Researcher: The target is a Hedgehog/Intein (Hint) domain-containing protein from Sphingomonas: MGNRVPGKPQDCINPTFTDGPQIIDRRTLIYRQGATLYRNDLVSECPSLAPLTTVIVEMRGSQLCRNDLFRVLTPGTSIPGAYCRMGTFTPYTRAKGS

The starting binder is a nanobody, numbered sequentially along its chain: EVQLQESGGGLVQAGGSLRLSCAASGRTSSIRASGWFRQAPGKEREFVAEINALGTFTYYADSVKGRFTISRDNAKNTVYLQMNSLKPEDTAVYYCAALVYYRGPKYYWGQGTQVTVSS

Here is the predicted structure of the unmutated complex.
Amino acid sequence: MGNRVPGKPQDCINPTFTDGPQIIDRRTLIYRQGATLYRNDLVSECPSLAPLTTVIVEMRGSQLCRNDLFRVLTPGTSIPGAYCRMGTFTPYTRAKGS
Amino acid sequence: EVQLQESGGGLVQAGGSLRLSCAASGRTSSIRASGWFRQAPGKEREFVAEINALGTFTYYADSVKGRFTISRDNAKNTVYLQMNSLKPEDTAVYYCAALVYYRGPKYYWGQGTQVTVSS
């Protein structure tokens, strides 16, 4: 996170300008939206997450929210793996004066 | 578009070492993760090692753990596979792969580099 500080956790982010997440480990995803990083701490470990996997989310509308399901796709496969579940999003913004 | 170019393959005796390089060019800022796969004659391509763009999350196939190390140099847009304690069963064509997000996720593959380990 560098010199960023956490804000209040929130249930949803707007993914309009977000590429797929950076996968930090089997429990932690980072979504960038503009200057803000959103850390999603999964409710439980997602064993299928790995650096080269693609995250496929099951959004019910235009937002990506806590408890939304996702699956992962590994290279060379066309069938996604088991479902995992998004946790809350903690925004990280640059500290004022930084 | 991303282009991947492998180098560093060759012939080596068992117990020896090689370092493979995978240089990326093009839209490299969109690379989210990179990795190595290998394919021996008559076998399916198998996973070897992977690393995220930050270099903080690595994962290895059981058959190479403790012997191979994946790393990256983001200033050079290059991913490395250090292969130590090589065995004849490591003989294969090694392929570099990258996951790129640009208008959605897409996988790019290199042309492959031959690694031959003699007994």

Modeller: All structures and binding changes here are computed predictions, not measurements.

Researcher: Would Phe57Tyr+Tyr107Asp likely compromise the binder's hold on the target?

Modeller: Yes, severely, the prediction says. In CDR2, Phe57 lies against target Ile23, Ile24, Asp25, Ala50 and Pro51. In CDR3, Tyr107 covers target Leu52 and Pro75 and hydrogen-bonds to the Leu52 backbone. Aspartate plausibly suits that nonpolar patch badly, but the variant has no reliable pose to examine.

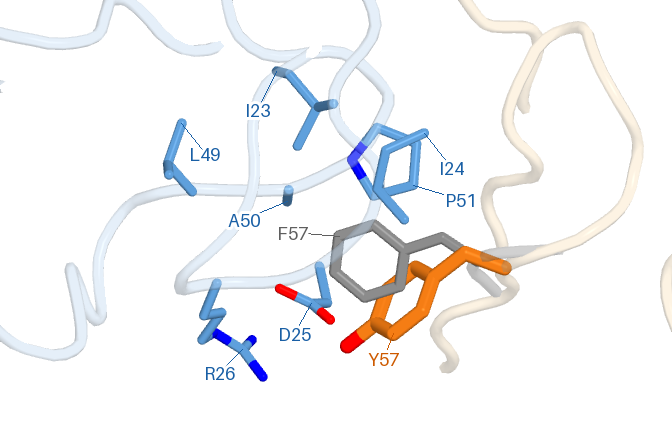
Phe57Tyr overlaid on the earlier pose near target Ile23 and Pro51, with the old side chain gray, the new orange and target residues blue. These views use one predicted model apiece and draw its polar contacts as dashes; a bond that most other predictions lack is treated as absent in the text.

Researcher: Could Glu50Lys+Tyr107Phe give a tighter hold?

Modeller: No, a far looser one is predicted. Glu50 in CDR2 and Tyr107 normally hydrogen-bond to the target's Leu52 backbone. Reversing one residue's charge and removing the other's hydroxyl may undo that anchoring, though the new contacts are uncertain.

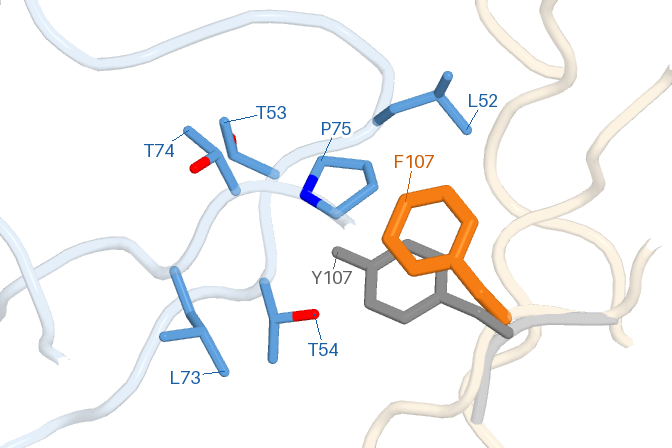
Tyr107Phe overlaid on the earlier pose near target Leu52 and Pro75.

Researcher: Evaluate the effect of Asn52Tyr+Leu99Asp on affinity.

Modeller: Predicted affinity falls sharply. The binder's Asn52, in CDR2, hydrogen-bonds to the target's Ile23 backbone, while Leu99 in CDR3 meets target Leu52. No dependable pose emerges; a bulky ring at the first site or a charge at the second could be responsible.

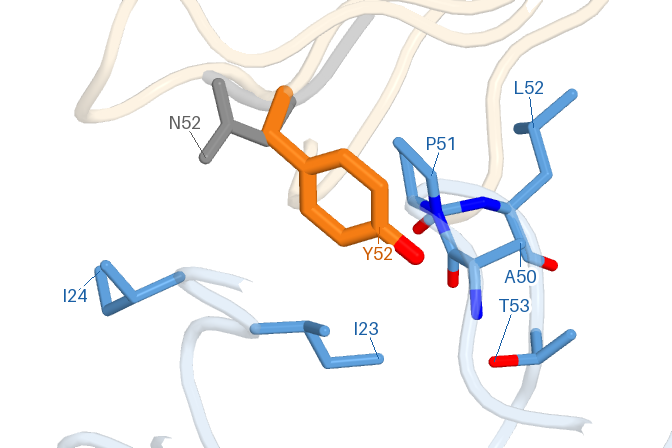
Asn52Tyr overlaid on the earlier pose near target Ile23 and Pro51.

Researcher: Does the nanobody bind better with Phe57Tyr+Tyr101Gln?

Modeller: No, it is expected to bind far worse. Tyr101 in CDR3 rests on target Asp19 and Gly20. The variant removes that ring and adds a hydroxyl at position 57, but cannot be placed well enough to show what follows.

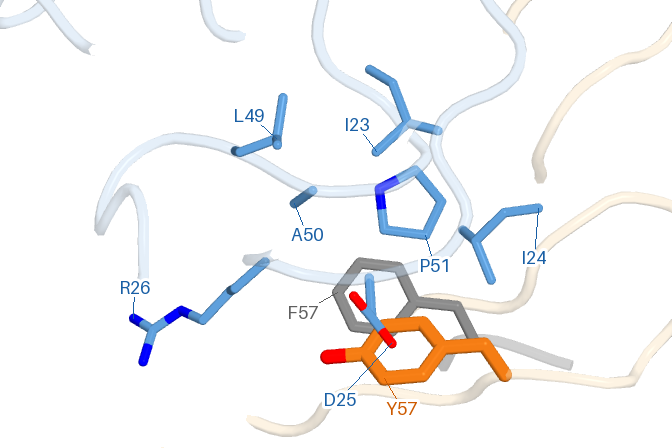
Phe57Tyr beside target Ile23, Ile24 and Pro51.

Researcher: Where does Gly35Phe+Phe57Met stand relative to the incumbent?

Modeller: Far behind in predicted binding, with no trustworthy pose. Gly35 in CDR1 only grazes target Leu52 and may lack room for a ring. Flexible methionine may also replace Phe57's broad, flat surface poorly.

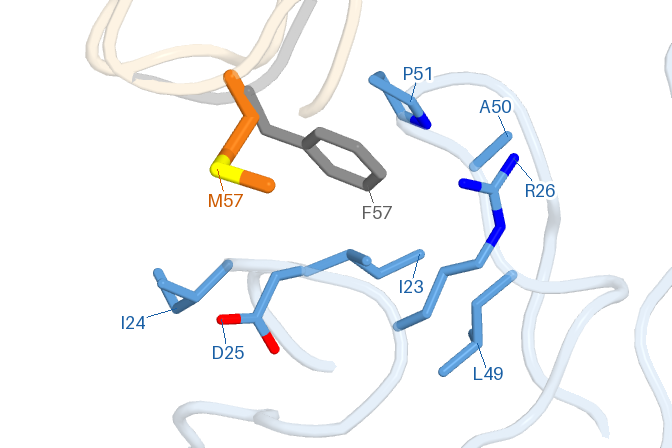
Phe57Met overlaid on the earlier pose near target Ile24 and Pro51.

Researcher: Suppose Arg32Tyr+Leu54Phe were present. Would this become a poorer binder?

Modeller: No, a better one by prediction, and it becomes the incumbent. In CDR1, Tyr32 gives up arginine's salt bridge to target Asp19 and hydrogen bond to the Pro21 backbone, but keeps the Gly20 backbone bond and lies against Pro21 and Gln22. In CDR2, Phe54 settles onto target Gln22 and Ile24, which leucine scarcely reaches. Phe57 also gains target Arg26. Added packing seems to outweigh the lost polar contacts, though neither substitution can take sole credit.

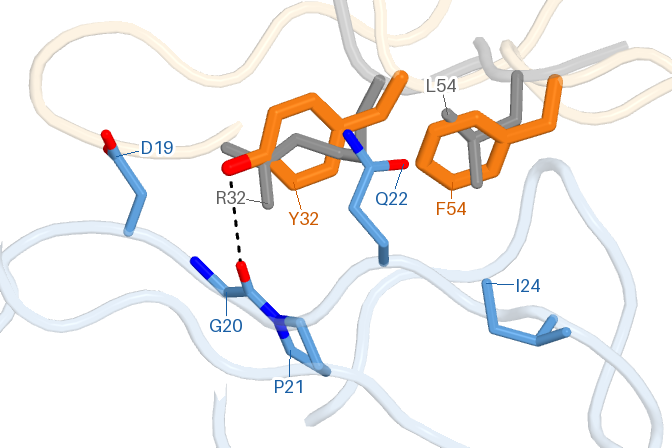
Arg32Tyr+Leu54Phe beside target Asp19, Pro21, Gln22 and Ile24.

Researcher: Would Tyr32Asn+Leu99Ile likely compromise the hold?

Modeller: Yes, the modelled hold weakens greatly, and the pose is unresolved. Asparagine lacks the ring that covers target Pro21 and Gln22, and isoleucine's earlier branching may fit target Leu52 less well.

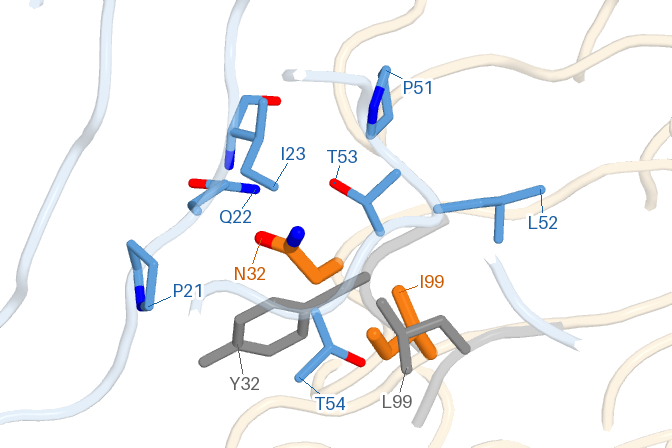
Tyr32Asn+Leu99Ile beside target Pro21, Gln22 and Leu52.

Researcher: Could Tyr32Arg+Phe57Tyr tighten the hold?

Modeller: No, the predicted hold is looser. The restored arginine bonds to the target's Gly20 backbone but lacks tyrosine's packing against Pro21. Tyr57 gains a hydrogen bond to the target's Leu49 backbone and loses Arg26. The new bond apparently cannot repay the lost packing.

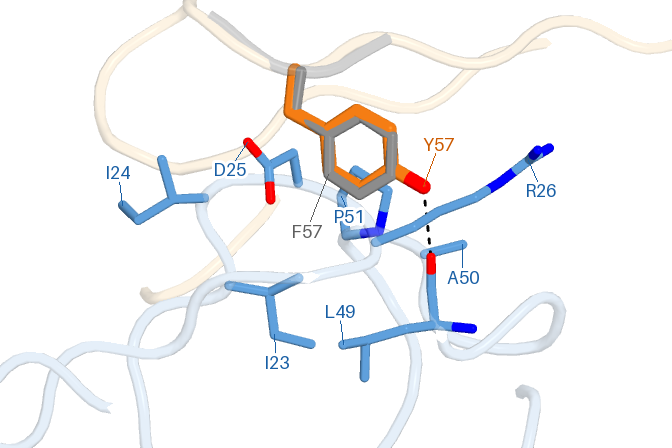
Phe57Tyr beside target Arg26, Leu49 and Pro51.

Researcher: What does Tyr32Arg+Tyr101Gln do to affinity?

Modeller: Computed affinity decreases. Arginine recovers the salt bridge to target Asp19, but the Gly20 backbone bond and Pro21 packing go. Gln101 still touches target Gly20 and no longer Asp19. This suggests the loop favors aromatic cover over charge pairing.

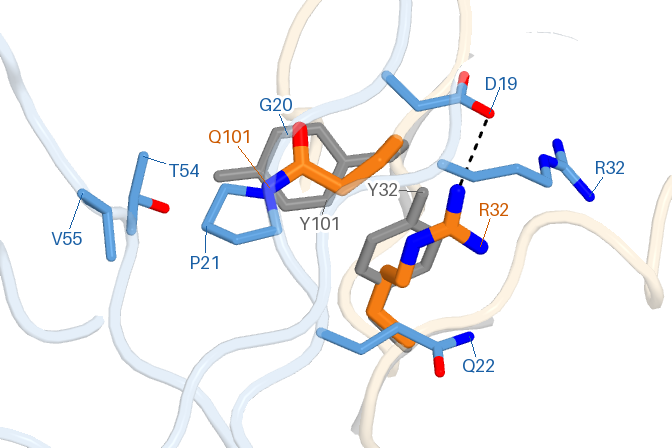
Binder Tyr32Arg+Tyr101Gln beside target Asp19, Gly20 and Pro21.

Researcher: Is binding better with Phe57Tyr+Tyr101Lys?

Modeller: No, it is predicted to be far worse. Lysine could in principle pair with target Asp19, but it displaces the ring resting there, while position 57 becomes more polar. Without a credible pose, the cause stays open.

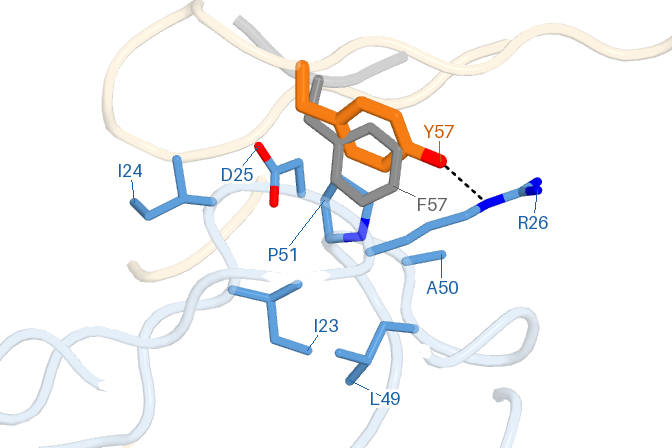
Phe57Tyr beside target Ile23, Asp25 and Arg26.

Researcher: Where does Gly35Thr+Tyr102Arg stand against the incumbent?

Modeller: Far behind, as modelled, and without a settled pose. Gly35 only brushes target Leu52, and Tyr102 in CDR3 has no consistent target contact, so the contacts do not explain the loss.

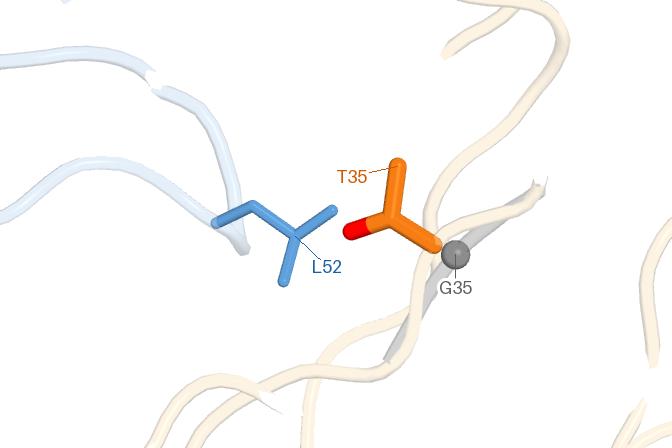
Gly35Thr overlaid on the earlier pose near target Leu52.

Researcher: Suppose Gly104Arg+Tyr107Val were present. Would binding be poorer?

Modeller: Yes, much poorer in the prediction, with the placement uncertain. Gly104 in CDR3 makes no lasting target contact, though it may help the loop turn. The incumbent's Tyr107 hydrogen-bonds to target Thr54 as well as the Leu52 backbone, and valine has neither its reach nor its hydroxyl.

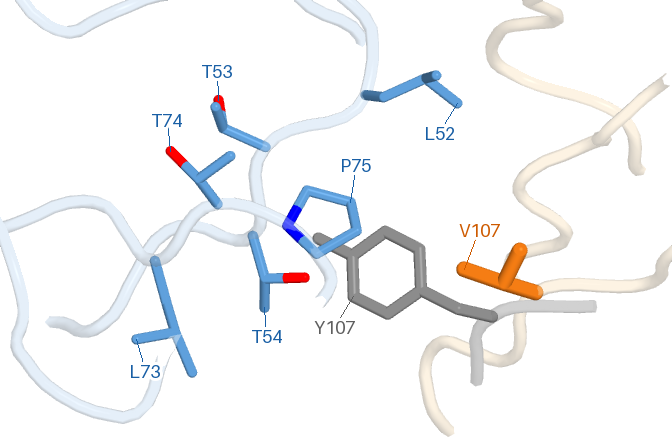
Tyr107Val beside target Leu52, Thr54 and Pro75.

Researcher: Would Ser34Thr+Tyr107Phe likely compromise the hold?

Modeller: Yes, a large loss is expected. Position 34 in CDR1 only skims target Leu52 either way. Phe107 stays against target Leu52 and Pro75 but loses the hydrogen bonds to Thr54 and the Leu52 backbone. Binder Phe37 and Trp109 also lose contact with Pro75. That points to the missing hydroxyl, although Ser34Thr may contribute.

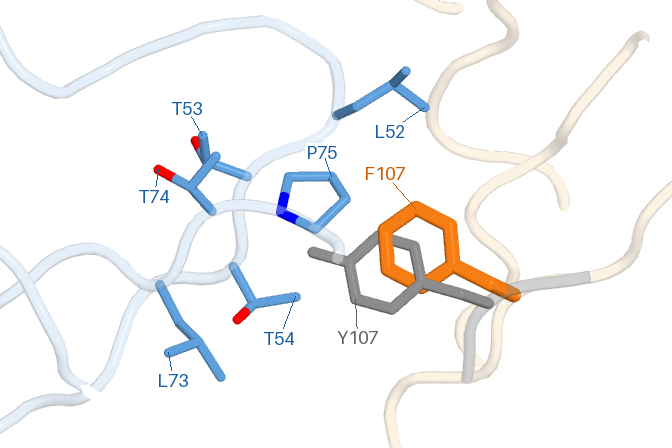
Tyr107Phe beside target Leu52, Thr54 and Pro75.

Researcher: Could Ser34Asn+Tyr59His give a tighter hold?

Modeller: Yes, the predicted hold tightens, and this variant becomes the incumbent, retaining Tyr32 and Phe54. Asn34, like serine, hardly meets target Leu52. In CDR2, His59 only grazes target Arg26, where tyrosine packs against it. These contacts do not account for the gain.

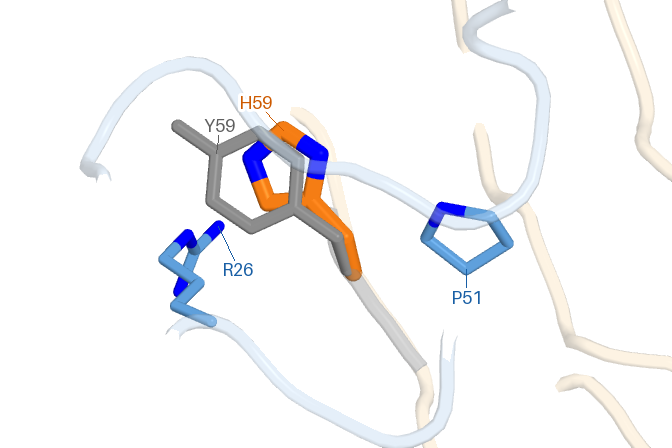
Tyr59His beside target Arg26 and Pro51.

Researcher: Evaluate the effect of Tyr32Trp+Tyr101Arg on affinity.

Modeller: Modelled affinity drops steeply. Trp32 spreads across target Asp19 through Gln22 but loses the Gly20 backbone bond. Arg101 bonds to the target's Asp19 backbone and leaves Gly20. Binder Leu99 and Tyr107 stop packing against target Thr54, although Tyr107 gains a hydrogen bond to it. A larger ring apparently does not ensure a better fit.

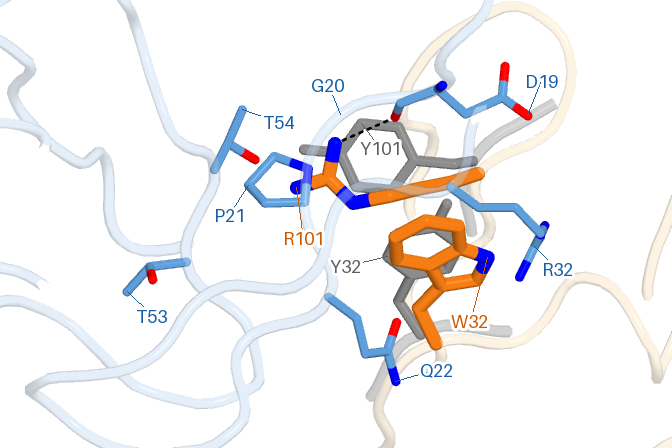
Binder Tyr32Trp+Tyr101Arg beside target Asp19, Gly20 and Thr54.

Researcher: Does the nanobody bind better with Gly35Ser+Leu99Thr?

Modeller: No, far worse by prediction, with no convincing pose. Leu99 contacts target Leu52 and Thr54, and the shorter, more polar threonine may cover them poorly. Every replacement of Gly35 or Leu99 so far accompanies a large loss, but always alongside another substitution.

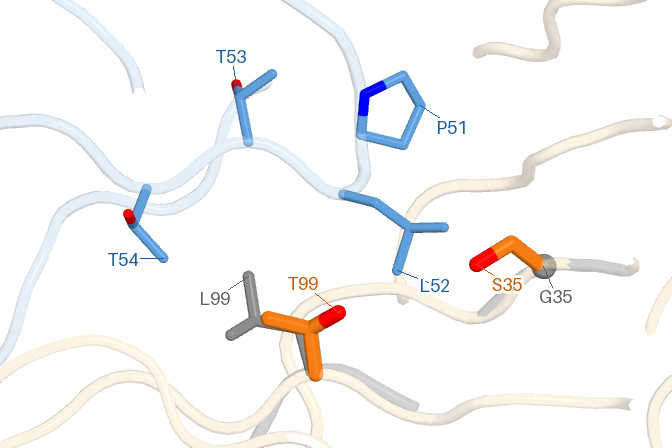
Gly35Ser+Leu99Thr overlaid on the earlier pose near target Leu52 and Thr54.

Researcher: Where does Tyr32Met+Phe54Asp stand relative to the incumbent?

Modeller: Behind it in computed binding. Met32 merely brushes target Asp19 and Gly20, losing tyrosine's backbone bond and packing. Asp54 trades packing against target Gln22 and Ile24 for a hydrogen bond to Gln22. Elsewhere, Tyr101 gains a bond to the target's Val55 backbone, and Phe57 loses target Leu49. Again, new polar contacts seem not to replace aromatic packing.

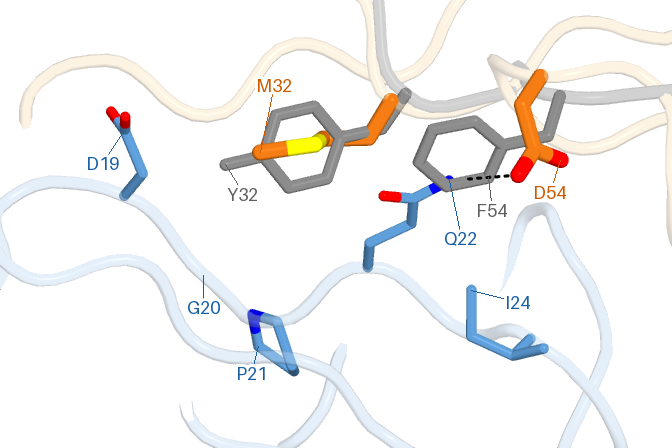
Tyr32Met+Phe54Asp beside target Gly20, Gln22 and Ile24.

Researcher: Suppose Tyr32Ile+Asn52Asp were present. Would this be a poorer binder?

Modeller: Yes, a much poorer one is predicted. Ile32 loses the bond to target Gly20 and scarcely reaches Pro21 and Gln22. Binder Asp52 only grazes target Gln22, losing the Ile23 backbone bond and Pro51 contact. Asparagine's amide can donate a hydrogen bond whereas charged aspartate cannot, which may explain part of this.

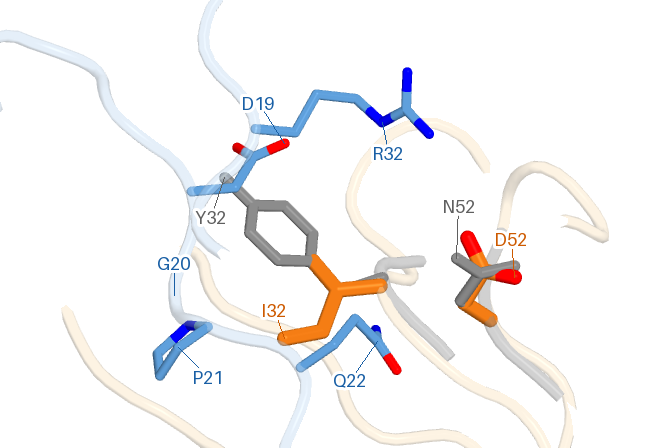
Binder Tyr32Ile+Asn52Asp near target Pro21 and Gln22, with the old binder overlaid on the new pose.

Researcher: Would Tyr32Arg+Asn34Thr likely compromise the hold?

Modeller: Yes, the expected hold is weaker. Arginine forms the salt bridge to target Asp19 and bonds to the Gly20 and Pro21 backbones, yet lacks tyrosine's packing against Pro21. Thr34 remains marginal to target Leu52. Losing the ring is a plausible cause, though an effect of threonine cannot be excluded.

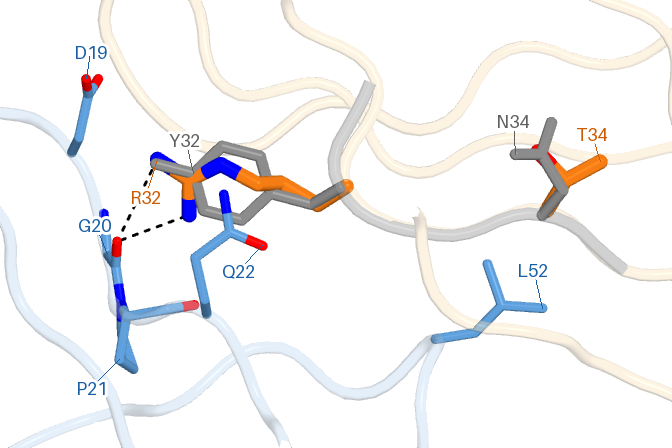
Tyr32Arg+Asn34Thr beside target Asp19, Pro21 and Leu52.

Researcher: Which design comes out best overall?

Modeller: The one carrying Arg32Tyr+Ser34Asn+Leu54Phe+Tyr59His. It is predicted to bind far better than the start, with moderate confidence in its interface: EVQLQESGGGLVQAGGSLRLSCAASGRTSSIYANGWFRQAPGKEREFVAEINAFGTFTHYADSVKGRFTISRDNAKNTVYLQMNSLKPEDTAVYYCAALVYYRGPKYYWGQGTQVTVSS

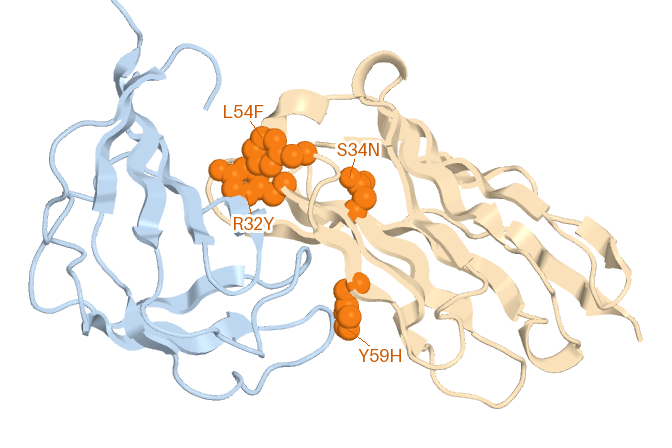
The whole final complex, with the target pale blue, the binder pale orange and side chains that differ from the start as orange spheres.

Researcher: What does this target want from a binder?

Modeller: The predictions favor aromatic packing combined with hydrogen bonds to the target's backbone. Along target Asp19 to Ile24, that means tyrosine at binder positions 32 and 101, phenylalanine at 54, and asparagine at 52 to bond with Ile23. Binder Phe57 bridges this stretch and the target loop around Pro51.

Around target Leu52, Thr54 and Pro75, they favor nonpolar cover from binder Ala33, framework Phe37, Leu99 and Pro105, with Glu50 and Tyr107 bonding to the Leu52 backbone. Binder Asn34 and His59 are favored as a pair, for unclear reasons.

They disfavor exchanging the rings or Leu99 for charged side chains, removing Tyr107's hydroxyl, adding one to Phe57, or enlarging Gly35. A salt bridge to target Asp19 does not appear worth the loss of Tyr32. Because every variant changes a pair of residues, each preference for a single position remains an inference.